# Fitting a nanobody to the helices and strands of an oxidase-family protein

The surface this nanobody covers is a patch where helices lie beside β-strands, with nonpolar side chains, exposed backbone and several charged residues close together. It belongs to a pyridoxamine 5'-phosphate oxidase N-terminal domain-containing protein from Acidimicrobiales.

The target sequence: MSRRGSIAMSDAEVSDFLLGRHVLNVATVRPSGRIDLVAMWYGFVGGDVAFWTYGKSQKIRNLLRNPNLTGLVESGESYAELRGVQLVGRGVVVDDPEYVRAVGESVYERYTGPLTDAARQSLSGMGAKRFAVRVDVETVVSWDHSKLGGRY

The starting nanobody, a VHH of 123 residues: QVQLQESGGGLVQAGDSLRLSCAASGRNAGEYRMGWFRQAPGKEREFVAASGSNPKYADSVKGRFTISRNNAKNTVYLQMNSLKPEDTAVYYCVADVFGYLLRKSTDYSSFYWGQGTQVTVSS

Predicted starting complex, target first:
Amino acid sequence: MSRRGSIAMSDAEVSDFLLGRHVLNVATVRPSGRIDLVAMWYGFVGGDVAFWTYGKSQKIRNLLRNPNLTGLVESGESYAELRGVQLVGRGVVVDDPEYVRAVGESVYERYTGPLTDAARQSLSGMGAKRFAVRVDVETVVSWDHSKLGGRY
Amino acid sequence: QVQLQESGGGLVQAGDSLRLSCAASGRNAGEYRMGWFRQAPGKEREFVAASGSNPKYADSVKGRFTISRNNAKNTVYLQMNSLKPEDTAVYYCVADVFGYLLRKSTDYSSFYWGQGTQVTVSS
Repeated sequence: MSRRGSIAMSDAEVSDFLLGRHVLNVATVRPSGRIDLVAMWYGFVGGDVAFWTYGKSQKIRNLLRNPNLTGLVESGESYAELRGVQLVGRGVVVDDPEYVRAVGESVYERYTGPLTDAARQSLSGMGAKRFAVRVDVETVVSWDHSKLGGRY
Repeated sequence: QVQLQESGGGLVQAGDSLRLSCAASGRNAGEYRMGWFRQAPGKEREFVAASGSNPKYADSVKGRFTISRNNAKNTVYLQMNSLKPEDTAVYYCVADVFGYLLRKSTDYSSFYWGQGTQVTVSS
């Protein structure tokens, strides 16, 4: 890998980055071949990146027909600060209520707040019409422009 | 932060079975993938098994070891059957948030590690 290889994140850096408060951009494929791209909050269950979404949404219909999924998490406001992780793989749709609840709880705690009893009750209601998507990662591509040392 | 506590190690004879357990505790313990590494005397740590919907095993233990997880208790189990003297090692429970265990990465710097439990298999 040319310049990309020299600025790639280590596995530990990828984990640390994904644990941060970022948005997962999710690409899925329609029957027409058109790419749908949406921003999702995400969480972790059993070590897998996952998100949850309305079960009748276009992204769920896309994944049930074609499980190919690419995710992108990125940050930075200047060129020297740009960081990103691309997750290439499959989105596995999961409708098991316990798994859906676990994803909802992880997402809530990462973006909204502590899992109080009131929060858990709200999440139970929110989960009623939702499915989870487990991101089964096949390839990780990453970059950290701070490793450029000022070179472009 | 995740704390890991192994149990179930011991001395057994070749051909015997043994079941290891590892309980994870901490605020986000349910988010972590759990698995096992082992280290035989004079050798480097090696991957044994990773939990998940599609569990992974080292070739040397496939068909003899089974990993399972109770998500409600955040506890992973390693059922070790048909034990051989070559299985003698300290067995470490590990936890990782992003799927390094499934990729069998050699970069262990992001893992949480238990203290280890000794398994000794005599001839």

Every structure and binding outcome here is a computational prediction, with nothing measured. Residues are numbered sequentially along each chain, not by an antibody scheme.

At the start, the binder's CDR1 loop pairs its backbone with target Gly46 and Gly47, CDR2 reaches target Arg134, and CDR3 sets Val97 and Phe98 against the nonpolar surface. Each mutant is made from the best design so far, called the template, and compared with it.

## CDR2 and the target's Arg134

What does S53P do in CDR2? The mutant ranks far higher and becomes the template. Binder Ser53 hydrogen-bonds to target Arg134, whereas proline rests against that arginine. Proline restricts the backbone, so it may hold the loop in a suitable shape. Other contacts shift too: binder Tyr100 meets target Val137, and binder Arg33 bonds to the backbone of target Gly46.

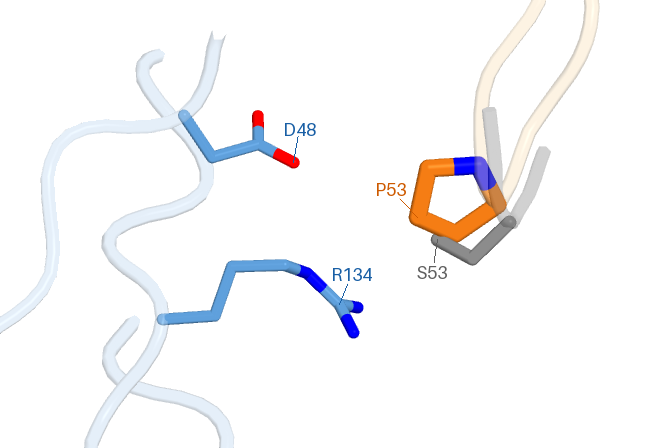
S53P beside target Asp48 and Arg134, with the old side chain in gray, the new one in orange and target residues in blue. Each close-up shows one of several predicted models, with close polar atoms joined by dashes; the discussion ignores those that don't recur across predictions.

## The helix at Asp11 and the turn at Gly46

How does S105Y, an aromatic ring in CDR3, fare? It ranks far lower, and the template stays. Binder Ser105 both touches and hydrogen-bonds to target Asp11, while tyrosine keeps only the touch. Binder Tyr100 also leaves target Val137 and Val140 for Asp11, and binder Asp96 loses its bond to target Ser15. The larger side chain seems to force a different seating of the loop.

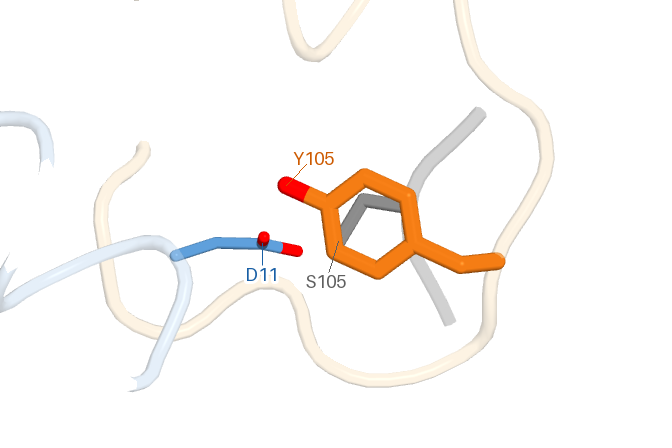
S105Y near target Asp11, with the old binder laid onto the new pose.

What about N54D + S110L, in CDR2 and CDR3? The pair is expected to hurt greatly and is dropped. Binder position 54 loses its faint contact with target Asp136, possibly because both are now acidic. Leucine at 110 reaches target Asp11 as well as Ala12, but binder Asp96 lets go of target Ser15 and binder Phe98 parts from target Leu87. Either mutation could be responsible.

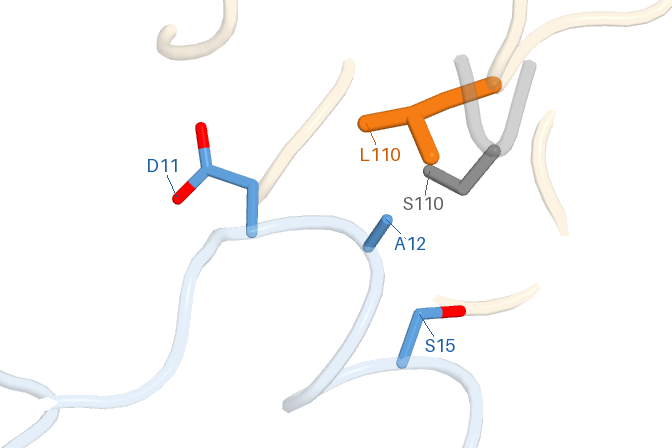
S110L with target Asp11, Ala12 and Ser15.

What follows from R33A + D96E, shortening a side chain in CDR1 and lengthening one in CDR3? This mutant is superior by the score, and both mutations join S53P in the template. Binder Arg33 gives up a salt bridge to target Asp48 and its bond to the Gly46 backbone, leaving an alanine that only grazes the turn. Binder Glu96 keeps the hydrogen bond to target Ser15. Less bulk at 33 or a longer reach at 96 may make up for the lost bonds, but their effects cannot be separated.

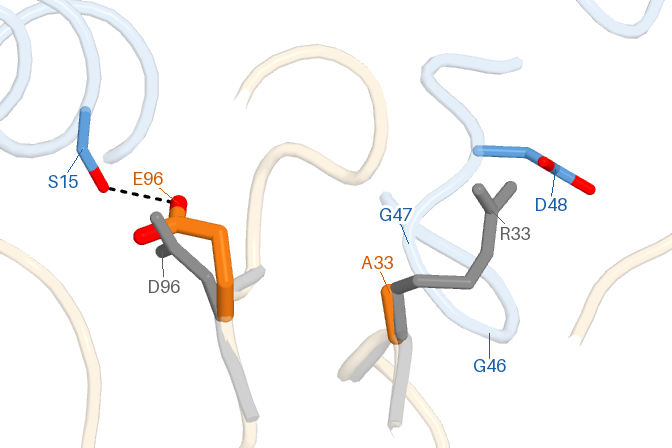
R33A + D96E with target Ser15, Gly46, Gly47 and Asp48.

Where does A33V + S109G land? It ranks far below the template. Binder Val33 presses on target Gly47 more than alanine does, while CDR3 position 109 stays at the fringe of target Ala12. These contacts do not explain the fall, though a branched valine might crowd its neighbors and glycine might loosen the loop.

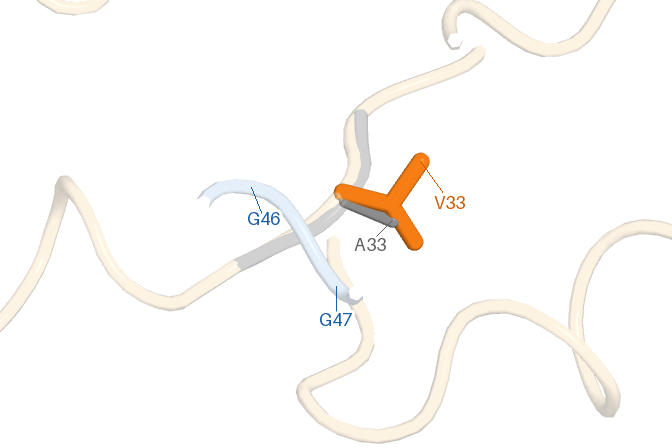
A33V beside target Gly46 and Gly47.

And S109F on its own? It is inferior by the score and is set aside. Binder Ser109 brushes target Ala12, whereas phenylalanine finds no lasting partner on the target. A large nonpolar ring left without such a partner is a plausible cost.

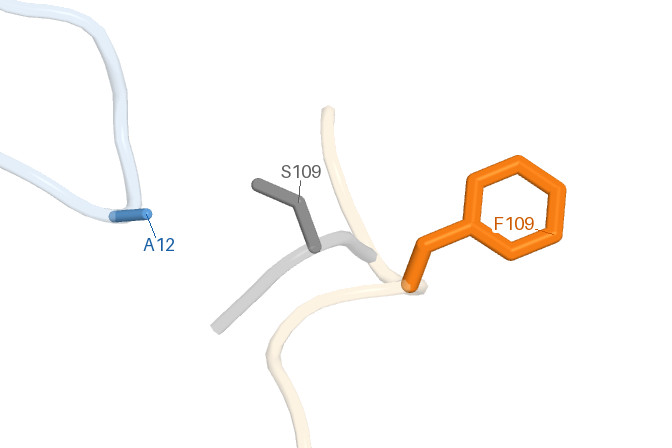
S109F and target Ala12.

How does the template take Y32T + L101E, in CDR1 and CDR3? The mutant ranks far lower. Binder position 32 skims target Gly46 and Gly47 with either residue. Binder Leu101 lies against target Asp11 and Ser15, but glutamate hardly reaches Asp11, and binder Asp107 loses its packing there too. Repulsion between acids is a reasonable guess, although removing the tyrosine could also unsettle CDR1.

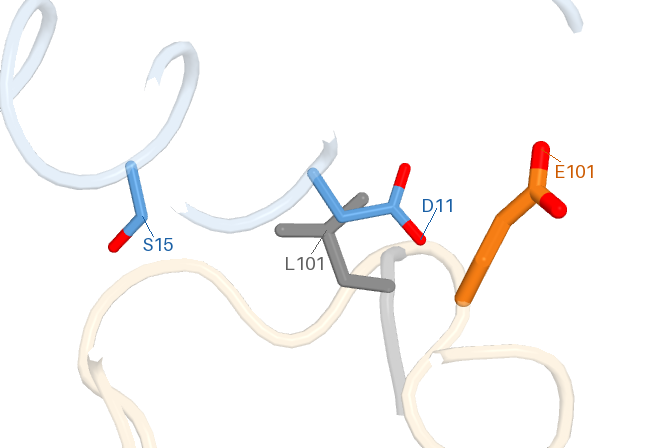
L101E with target Asp11 and Ser15.

What happens with A33L + Y100T? The combination is expected to hurt a great deal. Binder Leu33, like alanine, scarcely meets the target's turn. In CDR3, Tyr100 covers target Val137 and Val140, while threonine leaves them and makes only a glancing contact with target Asp11. Losing that nonpolar cover is a likely cost, and new hydrogen bonds elsewhere do not rescue the pair, though the leucine may share the blame.

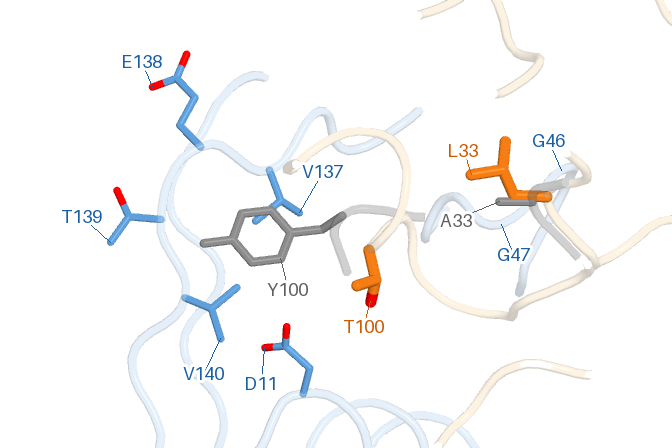
A33L + Y100T with target Asp11, Gly46, Gly47 and Val137 through Val140.

Does L101Q, a neutral polar replacement, change the picture? It ranks about level with the template, which keeps its leucine. Binder Gln101 still lies against target Asp11 and bonds to its backbone, while giving up the packing on target Ser15. The exchange looks even, suggesting that this position need not be hydrophobic.

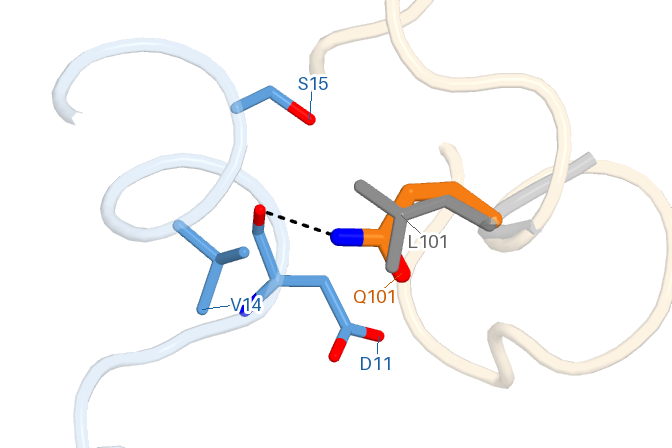
L101Q with target Asp11, Val14 and Ser15.

## The nonpolar pocket and its rim

What comes of F98Y + S110D, both in CDR3? The mutant is far inferior by the score. Binder Phe98 nestles among target Val14, Leu18, Val49, Leu87, Val137 and Val140. Tyrosine retains Leu18 and Val49 and picks up target Phe44, but loses the rest, perhaps because a hydroxyl is costly to bury among hydrocarbons. Binder Asp110 also leaves target Ala12, and its charge may be unwelcome near target Asp11, so both mutations are suspect.

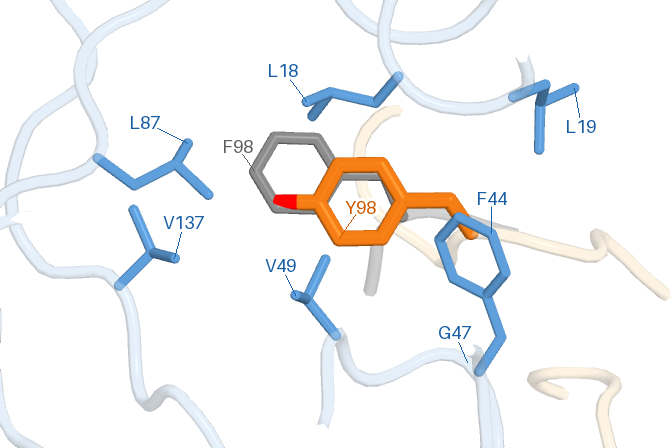
F98Y among target Leu18, Phe44, Val49, Leu87 and Val137.

What does the extra methyl group of S110T do? The ranking is essentially unchanged, and serine stays. Binder Thr110 holds on to target Ala12 and adds Ser15, while binder Lys104 forms a salt bridge with target Asp11. Added contacts do not necessarily mean stronger predicted binding.

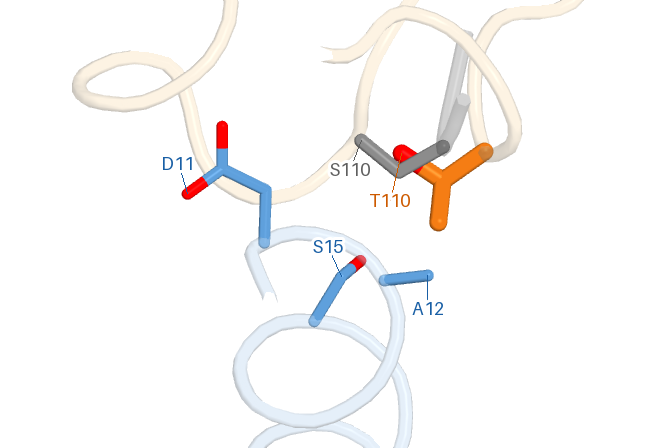
S110T with target Asp11, Ala12 and Ser15.

How does Y100F + S110P compare? It ranks lower than the template. Binder Phe100 preserves the ring's contacts with target Val137 and Val140 and adds Glu138. Proline at 110 loses target Ala12, and the neighboring binder residues rearrange, with Tyr108 replacing Asp107 against target Asp11. That points toward the proline, but the missing hydroxyl may matter too.

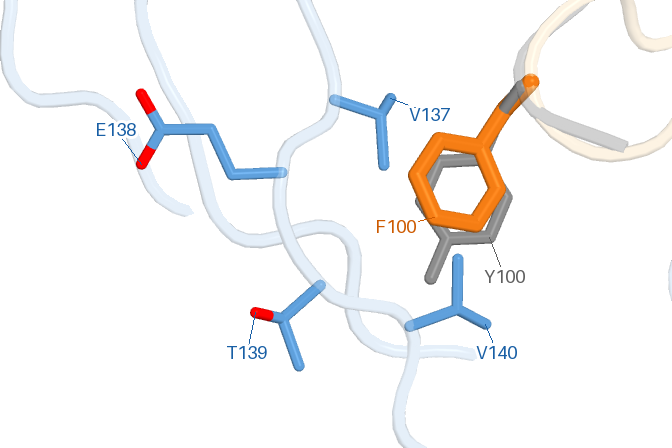
Y100F along target Val137, Glu138, Thr139 and Val140.

What about E31M + L101K, which removes an acid from CDR1 and adds a base to CDR3? It is expected to hurt. Methionine ends the close approach between the negative charges of binder Glu31 and target Glu109, and still lies on target Phe44. However, the hydrogen bonds to target Ser106 and the Gly46 backbone disappear. Binder Lys101 bonds to target Ser15 and the Asp11 backbone, so the losses at 31 seem the likelier cause, though neither mutation is tested alone.

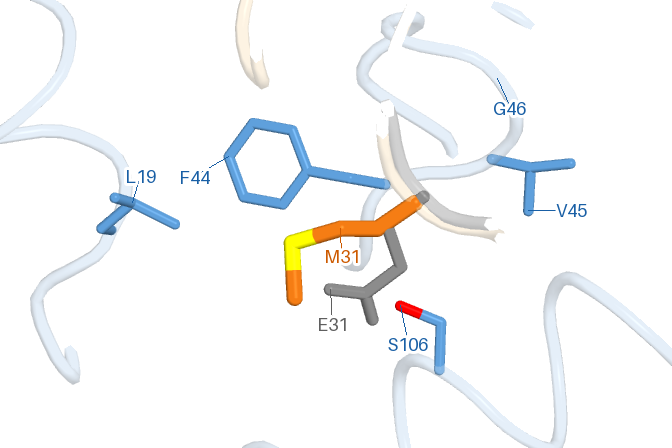
E31M with target Phe44, Gly46 and Ser106.

Does V97I in CDR3 make a difference? The score rates it about the same, so valine remains. Either binder residue sits against target Leu19 and Phe44. This nonpolar spot appears to accept an extra carbon without rewarding it.

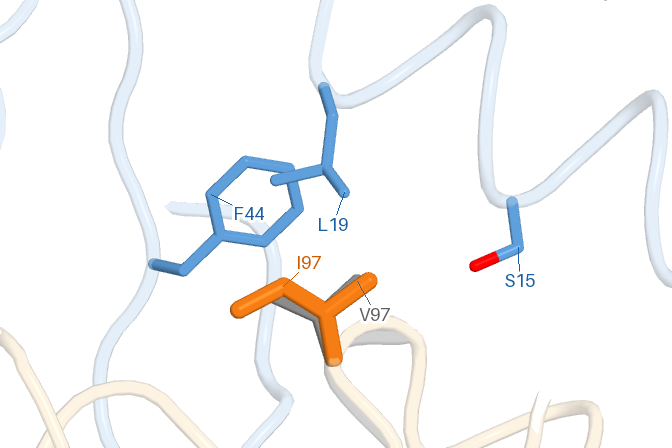
V97I beside target Ser15, Leu19 and Phe44.

And if neighboring CDR3 residues both grow, as in F98W + G99Q? The mutant ranks far lower. Binder Trp98 touches much the same pocket, losing target Val49 and gaining Ser15. Binder Gln99 keeps glycine's backbone bond to target Gly47 and also leans on that residue. The contacts give little reason for so large a drop; the bigger ring may fit poorly, or the loop may need glycine's backbone freedom.

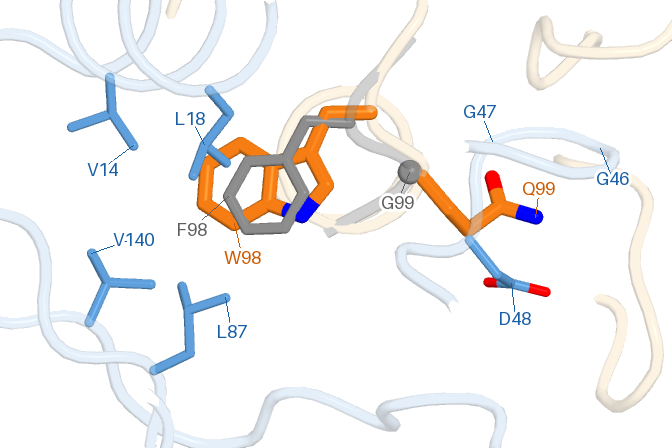
F98W + G99Q with target Val14, Leu18, Gly47, Leu87 and Val140.

What is the effect of trimming a CDR3 side chain with L101S? It is expected neither to help nor to hurt, and the template is unchanged. Binder Ser101 only brushes target Asp11 and Ser15, where leucine packs. Meanwhile binder Lys104 makes a salt bridge and binder Thr106 a hydrogen bond to that aspartate, which may compensate.

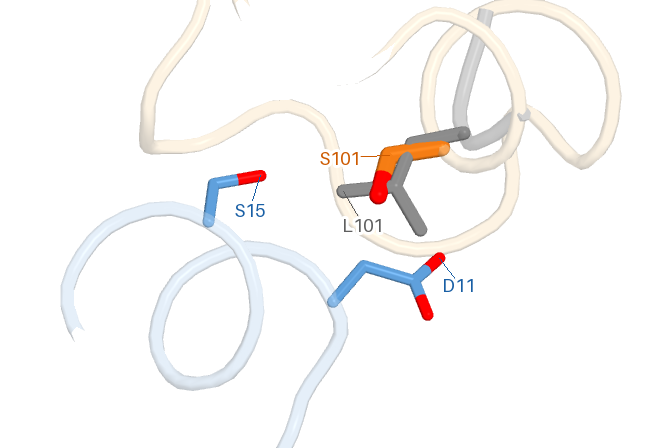
L101S with target Asp11 and Ser15.

How does Y32K + Y100F, replacing tyrosines in CDR1 and CDR3, turn out? By the score it is far inferior. Binder Lys32 remains marginal to the target's turn, and binder Phe100 still covers target Val137 and Val140. Yet binder Phe98 slips away from target Val14, Leu87 and Val137 toward Ser15 and Phe44. That shift is absent from the other Y100F mutant, so binder Tyr32 may help support the loops from within.

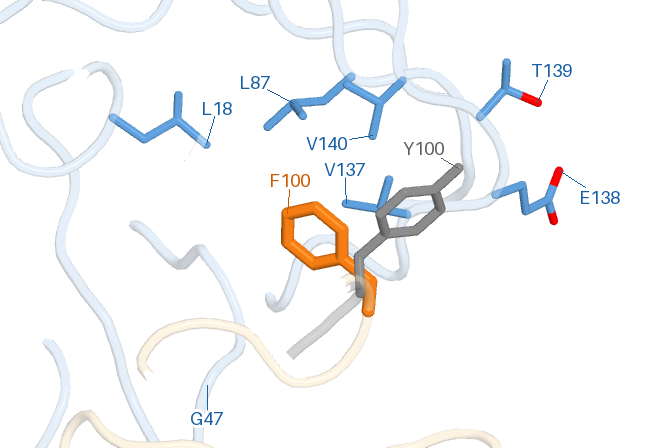
Y100F with target Leu18, Leu87, Val137 and Val140.

## The whole interface

The best design is S53P + R33A + D96E. It ranks far higher than the starting nanobody, and its interface is predicted with confidence.

Its sequence: QVQLQESGGGLVQAGDSLRLSCAASGRNAGEYAMGWFRQAPGKEREFVAASGPNPKYADSVKGRFTISRNNAKNTVYLQMNSLKPEDTAVYYCVAEVFGYLLRKSTDYSSFYWGQGTQVTVSS

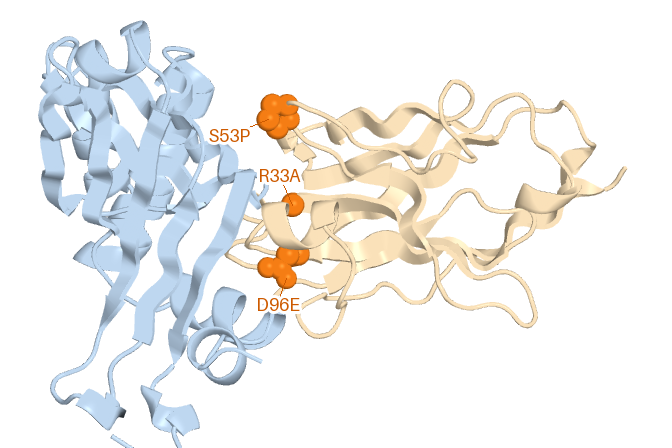
The final complex, with the target in pale blue, the binder in pale orange and the side chains that differ from the start as orange spheres.

What, then, does this target want from a binder? The predictions favor a nonpolar center in CDR3: phenylalanine at 98 in the pocket, valine or isoleucine at 97 against target Leu19 and Phe44, and tyrosine at 100 over target Val137 and Val140. Around it, they favor keeping the backbone bonds from binder Gly30, Glu31 and Gly99 to the target's Gly46–Gly47 turn. The best model also links binder Arg27 to target Glu109 and binder Glu31 to target Ser106.

Proline at binder position 53, against target Arg134, is the clearest single predicted gain. Alanine at 33 and glutamate at 96, the latter bonding to target Ser15, are favored as a pair. Binder position 101 accepts leucine, glutamine or serine, and 110 accepts serine or threonine.

The predictions disfavor tyrosine at binder position 105 and phenylalanine at 109. Less certainly, because the evidence comes from paired mutations, they argue against replacing binder Glu31, Tyr32 or Phe98, enlarging Ala33, removing the ring at 100, or bringing further acids toward target Asp11.